# An antibody Fv against hemerythrin

The starting design is an antibody Fv that sits against a largely helical surface of its target, a hemerythrin from Gammaproteobacteria. Every structure and binding effect described here is predicted by computation rather than measured.

Target sequence: MSEDFLELPVAFMNADHAEFVQALAELEQLLESGDTAAVGPAFERLLEHTREHFGREEAAMEQIQFPPYRAHKGEHERVLGVMEQILAQWQAAPDSERMQGYIEDMRGWFHQHLDTMDRVTSVWLARNGIE

Starting design: VH: QVQLKESGPGLVAPSQSLSITCTVSGFPQGIYRMSWIRQPPGKGLEWLGVIRVEFDPYYNSAFLSRLSISKDNSKSQVFLKMNSLQTDDTAIYYCVRIHKNRLDVWGAGTTVTVSS VL: DVLMTQTPLSLPVSLGDQASISCRSSQSVLSLDGNNYLEWYLQKPGQSPQLLIYKASNRFSGVPDRFSGSGSGTDFTLKINRVEAEDLGLYYCFQSLQVPWTFGGGTKLEIK

This is the structural model for those sequences.
């Protein structure tokens, strides 16, 4: 497997990141195949995974008293809020082109977030013995 | 028919600001990511930034602090603003639609010359 | 930033020749989703760029089958079987995995 993403020194973060990326790809496949009935449930699973993923990171950051904790957590809260709005919009009025745009937004944000905030966090976590 | 049309000032003095408007027709602009790309004379393509559907714009770090991208979905318009122009900012500026992570529709471009 | 290096910078050909253009990235553009976020664009003289290949090997709609893309990770190739006059121009590779998105320096395909 290529090193397309920053491989972090913290295994649970790498696992969560891989699941996020794979879930986005699965969502995109559902849109391409026209299986719109499955899109909402798939997005709900992605959202729940993301809540759990961010919760694990935040708990770890809190445990080591990570100095940029508030900034990192704040970005997590902002993204969850956006994702909740996306799901609500889909449930009210499904629009596959709009959902495609949202998937692209989330993919772009994720790569940026991993390369910036998650990279720094993971180095600090590893230095404090968190795996 | 899907079209992107850039409209800009043509000639701008150094140290001044550039404003370009991209007018979109034939698709609902607000549900697509849009990008600005430029091409200096005789040189290659340079990505400036992207305005996203629901997330904040993201800019090429080389233009950080002097570049702003915004949109008005009700008018189907996307805007580029760049401050503190230098002569090496002379280029053709393109507005580009992104769909399925592809730069699939390009405007014809608008030439901006920065000269004293 | 991901540096995209194209070779050659200029590629003179005769019509009907096979052409091959290389693109190398300083970091992998292969995503954990299994896709290479690598594209090829053609800019004909006096025109805006147009998409040829996306995800390294997929031809965009309307692109002739004489164009093919290959490669993975950091090494990519665009091949043109039997170059036609309408294929002349500047070719760019482009990565869209990591921001800032970056283009290669370009390859000019021209008649000998």

Residues are numbered sequentially along each chain, not by an antibody scheme. Those marked heavy or light belong to the binder.

The heavy chain supplies most of the interface. In CDR-H2, heavy F55 lies against target V79, V82, D105, M106 and W109, while heavy V53 and E54 make backbone hydrogen bonds to target D105. Next door, target E104 forms a salt bridge with heavy R33 of CDR-H1 and backbone hydrogen bonds with heavy K100 and N101 of CDR-H3. The light chain reaches target A18, V21, A25 and R107 through CDR-L1.

Each trial is compared with the reference, the best design so far, which at first is the starting design.

## CDR-L1 and CDR-H1

Trial 1, light Y37Q, ranks lower than the reference. The tyrosine both rests against target R107 and hydrogen-bonds to it, whereas glutamine keeps no lasting contact with the target. Light D33 gains a salt bridge to that arginine, but this apparently does not make up for losing the ring. The tyrosine stays.

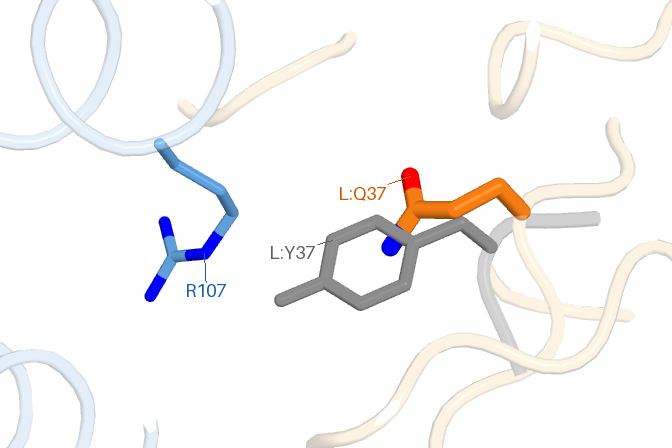
Light Y37Q beside target R107, with the old side chain gray, the new one orange and the target blue. Throughout, dashed lines are the polar contacts of just the one model drawn; the text counts only contacts that most of the models share.

In trial 2, heavy R33K gives a far poorer predicted binder. The arginine lies along target E104 and pairs with its charge; with lysine, the Fv can no longer be placed reliably on the target. Since both are positive, the likely difference is arginine's longer reach and flat guanidinium group, which can hydrogen-bond in several directions.

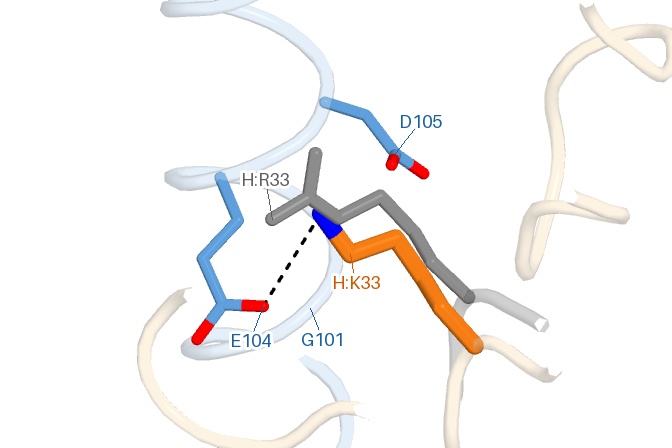
Heavy R33K with target G101, E104 and D105.

Trial 3 makes light D33E, and it ranks far worse. The aspartate sits against target V21 and A25, while the glutamate variant has no dependable binding pose. An extra methylene may be hard to fit here, though there are no new contacts to confirm that. Keeping a residue's charge is no guarantee of keeping its role.

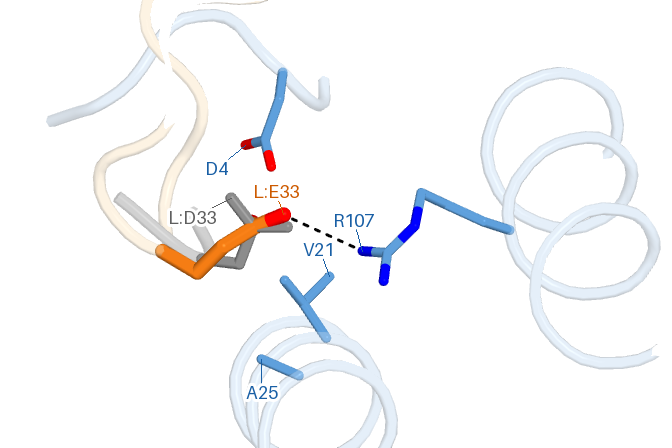
Light D33E with target D4, V21, A25 and R107.

Heavy Y32S, in trial 4, ranks about level with the reference. Serine only grazes target E97, losing the tyrosine's hydrogen bond. Heavy I31 also lets go of target E97 and R98, and heavy E54 loses its backbone bond to target D105. In exchange, heavy F27 meets target E97, and heavy R33 adds contact with target G101 and a salt bridge to target D105. These changes seem to cancel, and the mutation is not kept.

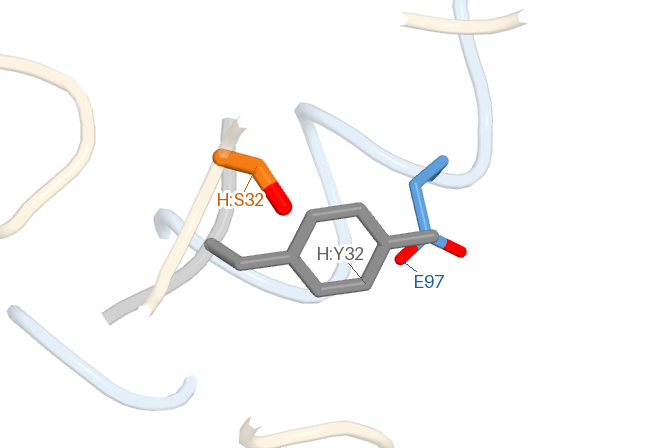
Heavy Y32S beside target E97.

## The light chain near the target's N-terminus

Trial 5, light L97K, leaves the ranking essentially unchanged. This CDR-L3 leucine only brushes target H111, and the lysine forms a salt bridge with target D4. A surface ion pair often gains little over leaving both charges in water, which may be the case here.

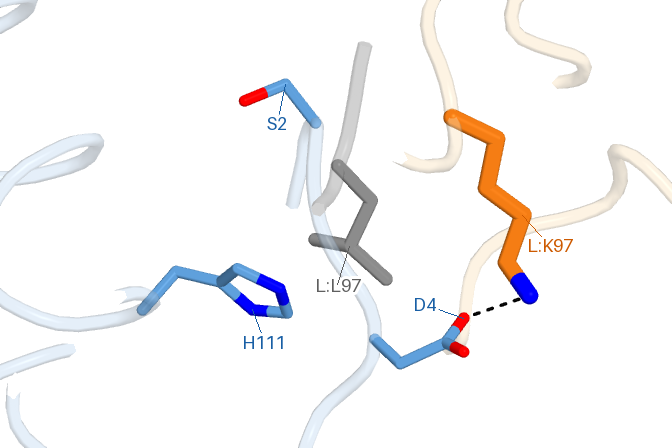
Light L97K with target S2, D4 and H111.

With light V29Y in trial 6, the design is about as good a predicted binder as before. Valine has no persistent target contact, whereas tyrosine reaches target F5, and heavy N101 also settles against target E104. Target F5, like D4, lies in a loop, so the cost of ordering it might offset the contact. Neither this mutation nor the previous one is carried forward.

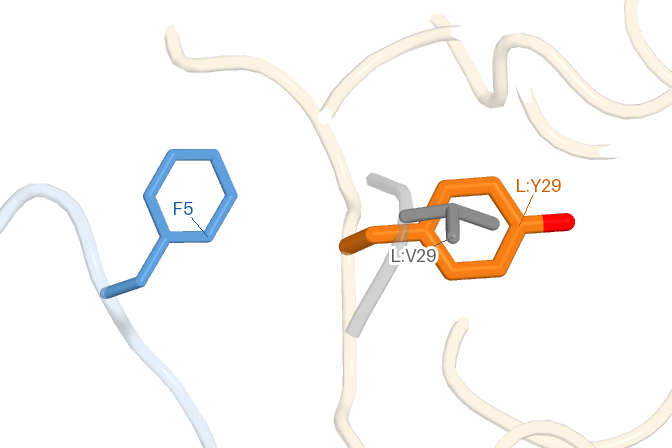
Light V29Y beside target F5.

Trial 7, light S31K, is predicted to destabilize the complex greatly. The serine makes only glancing contact with target V21, yet with lysine the pose becomes uncertain. A long, positive side chain may lack room here or be repelled by target R107, but the contacts do not settle the cause.

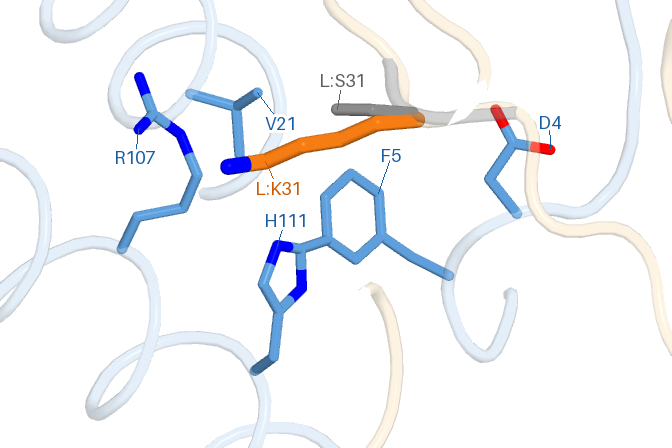
Light S31K laid onto the earlier design's pose, with target D4, F5, V21, R107 and H111.

Trial 8 combines light L30K/D33E and ranks far lower. In the reference, light L30 skims target S2 and light D33 lies against target V21 and A25; the variant cannot be positioned with confidence. Light D33E alone has a similar effect, so this trial says little about light L30K.

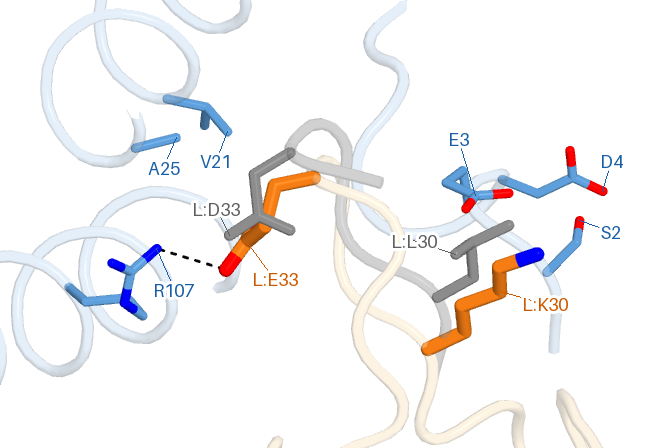
Light L30K/D33E with target S2, E3, D4, V21, A25 and R107.

## The heavy chain along the helix bearing target D105

Heavy V53Y, in trial 9, ranks about the same as the reference and is set aside. Tyrosine keeps the valine's contacts with target G101 and Y102 and adds target R98, but gives up target D105, backbone hydrogen bond included. The pose shifts: heavy R33 gains target G101 and a salt bridge to D105, heavy E54 trades its bond to target D105 for one to Q89, and heavy I31 and Y32 lose target R98 and E97, respectively. The larger ring appears to rearrange the interface without improving it.

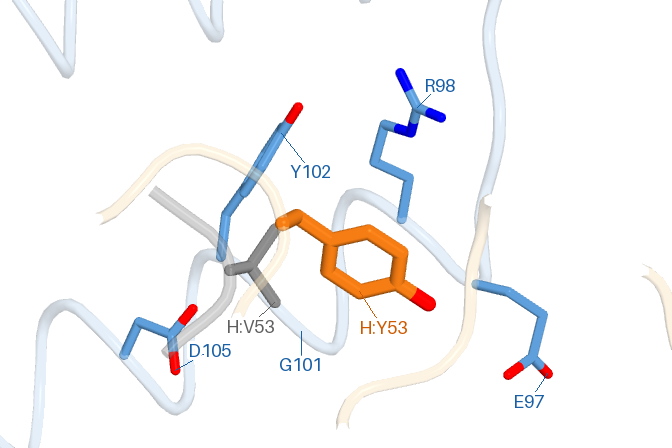
Heavy V53Y with target E97, R98, G101, Y102 and D105.

Trial 10, heavy R33P/R52N, yields a much poorer predicted binder. The two arginines contact target E104 and D105, respectively, and no trustworthy pose emerges once both are replaced. Trial 2 makes the loss of heavy R33 a plausible cause, and proline also constrains the backbone, but the two mutations are not tested separately.

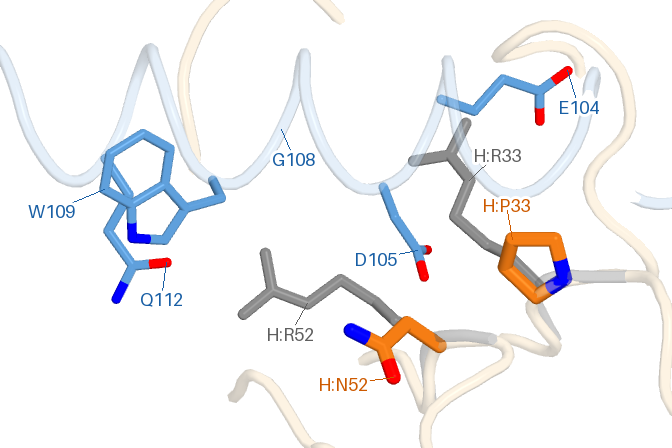
Heavy R33P/R52N laid onto the earlier design's pose, with target E104, D105, G108, W109 and Q112.

Trial 11, heavy R52Q/Y58W, ranks higher and becomes the reference. Glutamine touches target D105 as the arginine does, while tryptophan keeps the tyrosine's contact with target Q112 and extends to target W109. Elsewhere, heavy N101 gains packing against target E104, and light D33 loses target A25. The broader ring plausibly enlarges the nonpolar patch that heavy F55 shares with target W109, though the credit belongs to the pair of mutations together.

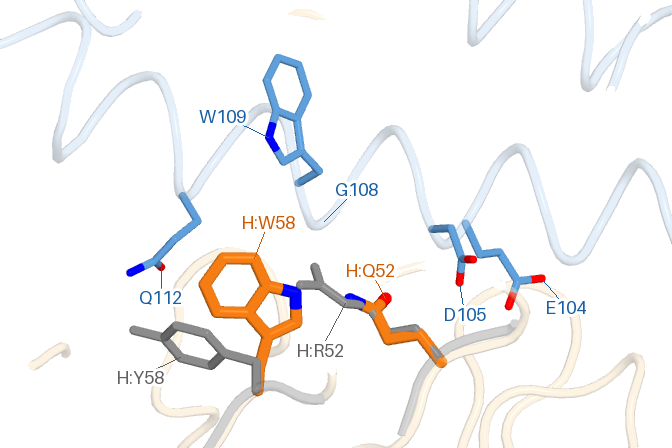
Heavy R52Q/Y58W with target E104, D105, G108, W109 and Q112.

## The light chain near target R107 and Q112

In trial 12, light V99L ranks neither clearly higher nor lower. Leucine turns a marginal contact with target Q112 into a fuller one, while a salt bridge between heavy K100 and target E32 is lost. The exchange shows no net benefit, and the valine remains.

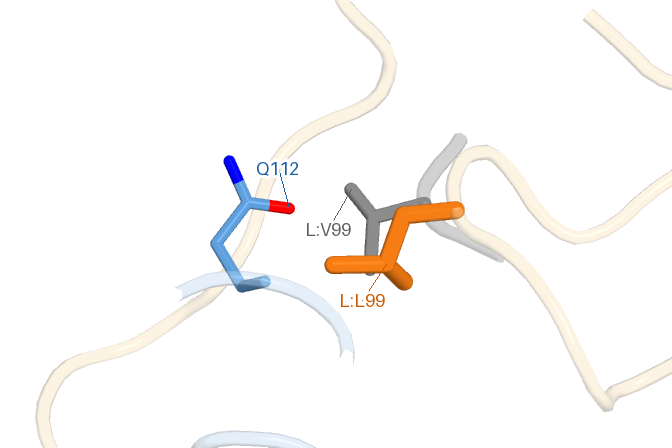
Light V99L beside target Q112.

Trial 13, light Y37W, is predicted to stabilize the complex and is carried forward. Tryptophan stays against target R107 but lacks the tyrosine's hydrogen bond. Heavy N101 gains a hydrogen bond to target E28, heavy V53 takes over from heavy Q52 in packing against target D105, light D33 regains target A25, and light L97 loses its packing against target H111. Read with trial 1, this suggests that a broad aromatic face against the arginine matters more than a polar tip.

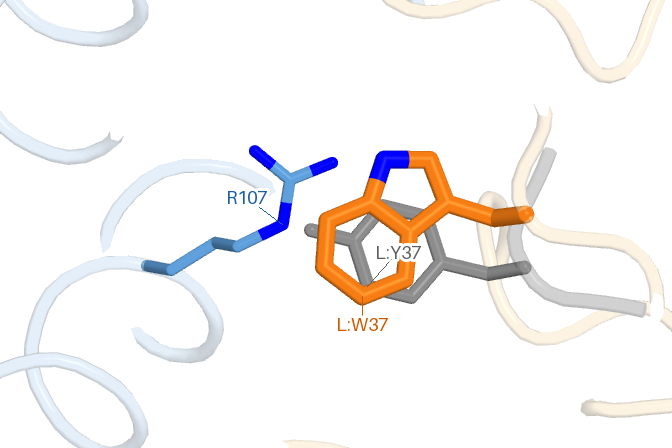
Light Y37W beside target R107.

Trial 14 repeats light V99L on the new reference, and the ranking again holds steady. This time neither valine nor leucine contacts the target consistently, and heavy V53 loses its packing against target D105. The extra carbon offers no predicted advantage in either background, so it is left out.

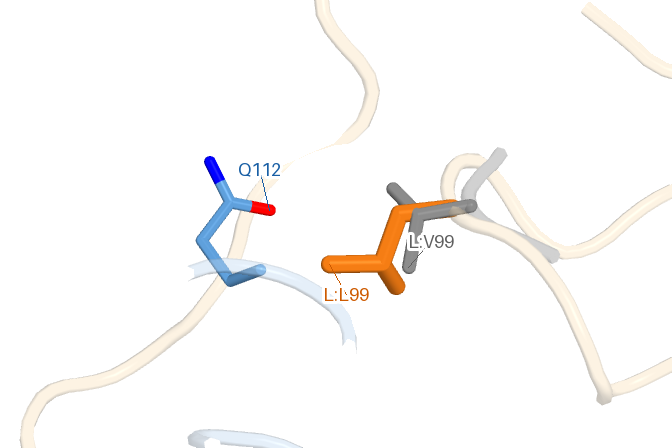
Light V99L in trial 14, with target Q112.

## CDR-H3 and its charged neighbours

Heavy N101D, in trial 15, makes a better predicted binder and joins the reference. Asparagine hydrogen-bonds to target E28 and has a backbone bond with target E104. Aspartate loses both and stays against E104, a like charge, but forms a salt bridge with target R107. Heavy D56 also pairs with target R78, heavy Q52 returns to target D105, and light S31 hydrogen-bonds to target H111. Meanwhile light D33 leaves target V21 and A25, and light L97 loses a backbone bond to target H111. The new ion pairs probably help outweigh the repulsion and the lost contacts.

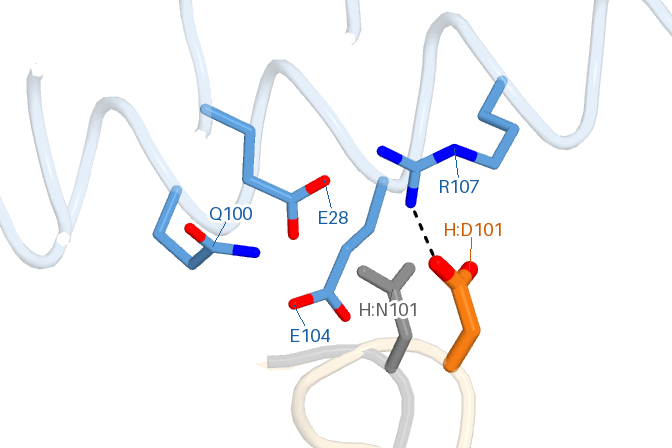
Heavy N101D with target E28, Q100, E104 and R107.

Trial 16, heavy K100R, ranks on a par with the reference. Arginine preserves the lysine's contact with target Q100 and its backbone bond to target E104, and adds a salt bridge to target E32. As in trial 5, an added ion pair does not necessarily improve the ranking. The lysine stays.

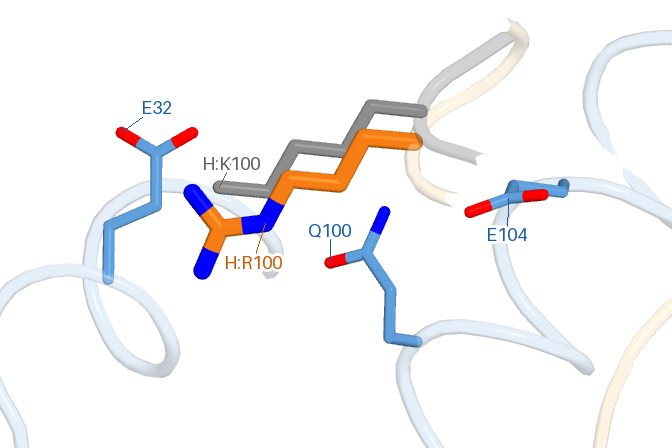
Heavy K100R with target E32, Q100 and E104.

## The interface as a whole

The best design is the reference from trial 15, carrying heavy R52Q/Y58W/N101D and light Y37W. It ranks far higher than the starting design, and its interface is predicted with confidence.

Final design: VH: QVQLKESGPGLVAPSQSLSITCTVSGFPQGIYRMSWIRQPPGKGLEWLGVIQVEFDPWYNSAFLSRLSISKDNSKSQVFLKMNSLQTDDTAIYYCVRIHKDRLDVWGAGTTVTVSS VL: DVLMTQTPLSLPVSLGDQASISCRSSQSVLSLDGNNWLEWYLQKPGQSPQLLIYKASNRFSGVPDRFSGSGSGTDFTLKINRVEAEDLGLYYCFQSLQVPWTFGGGTKLEIK

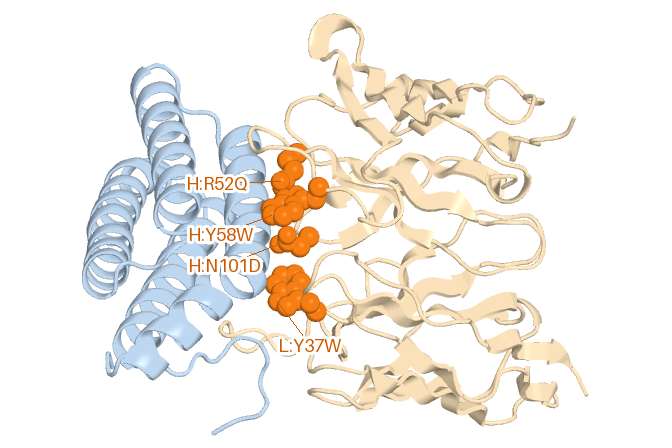
The whole final complex, with the target pale blue, the binder pale orange and side chains that differ from the start as orange spheres.

The predictions favor a binder centred on the target helix running through E97 to Q112. CDR-H2 keeps backbone hydrogen bonds to target D105, with aromatic side chains at heavy 55 and 58 against target W109; tryptophan at heavy 58 is favored in combination with glutamine at heavy 52. Arginine is preferred at heavy 33, against target E104. Target R107 is best served by a large aromatic ring at light 37 together with aspartate at heavy 101.

The same predictions argue against replacing heavy R33, even with lysine, and against trading the ring at light 37 for glutamine. They favor the short serine and aspartate at light 31 and 33 over lysine and glutamate, respectively. Extra bulk at heavy 53, light 29 or light 99, and outlying salt bridges to target D4 or E32, bring no clear predicted gain.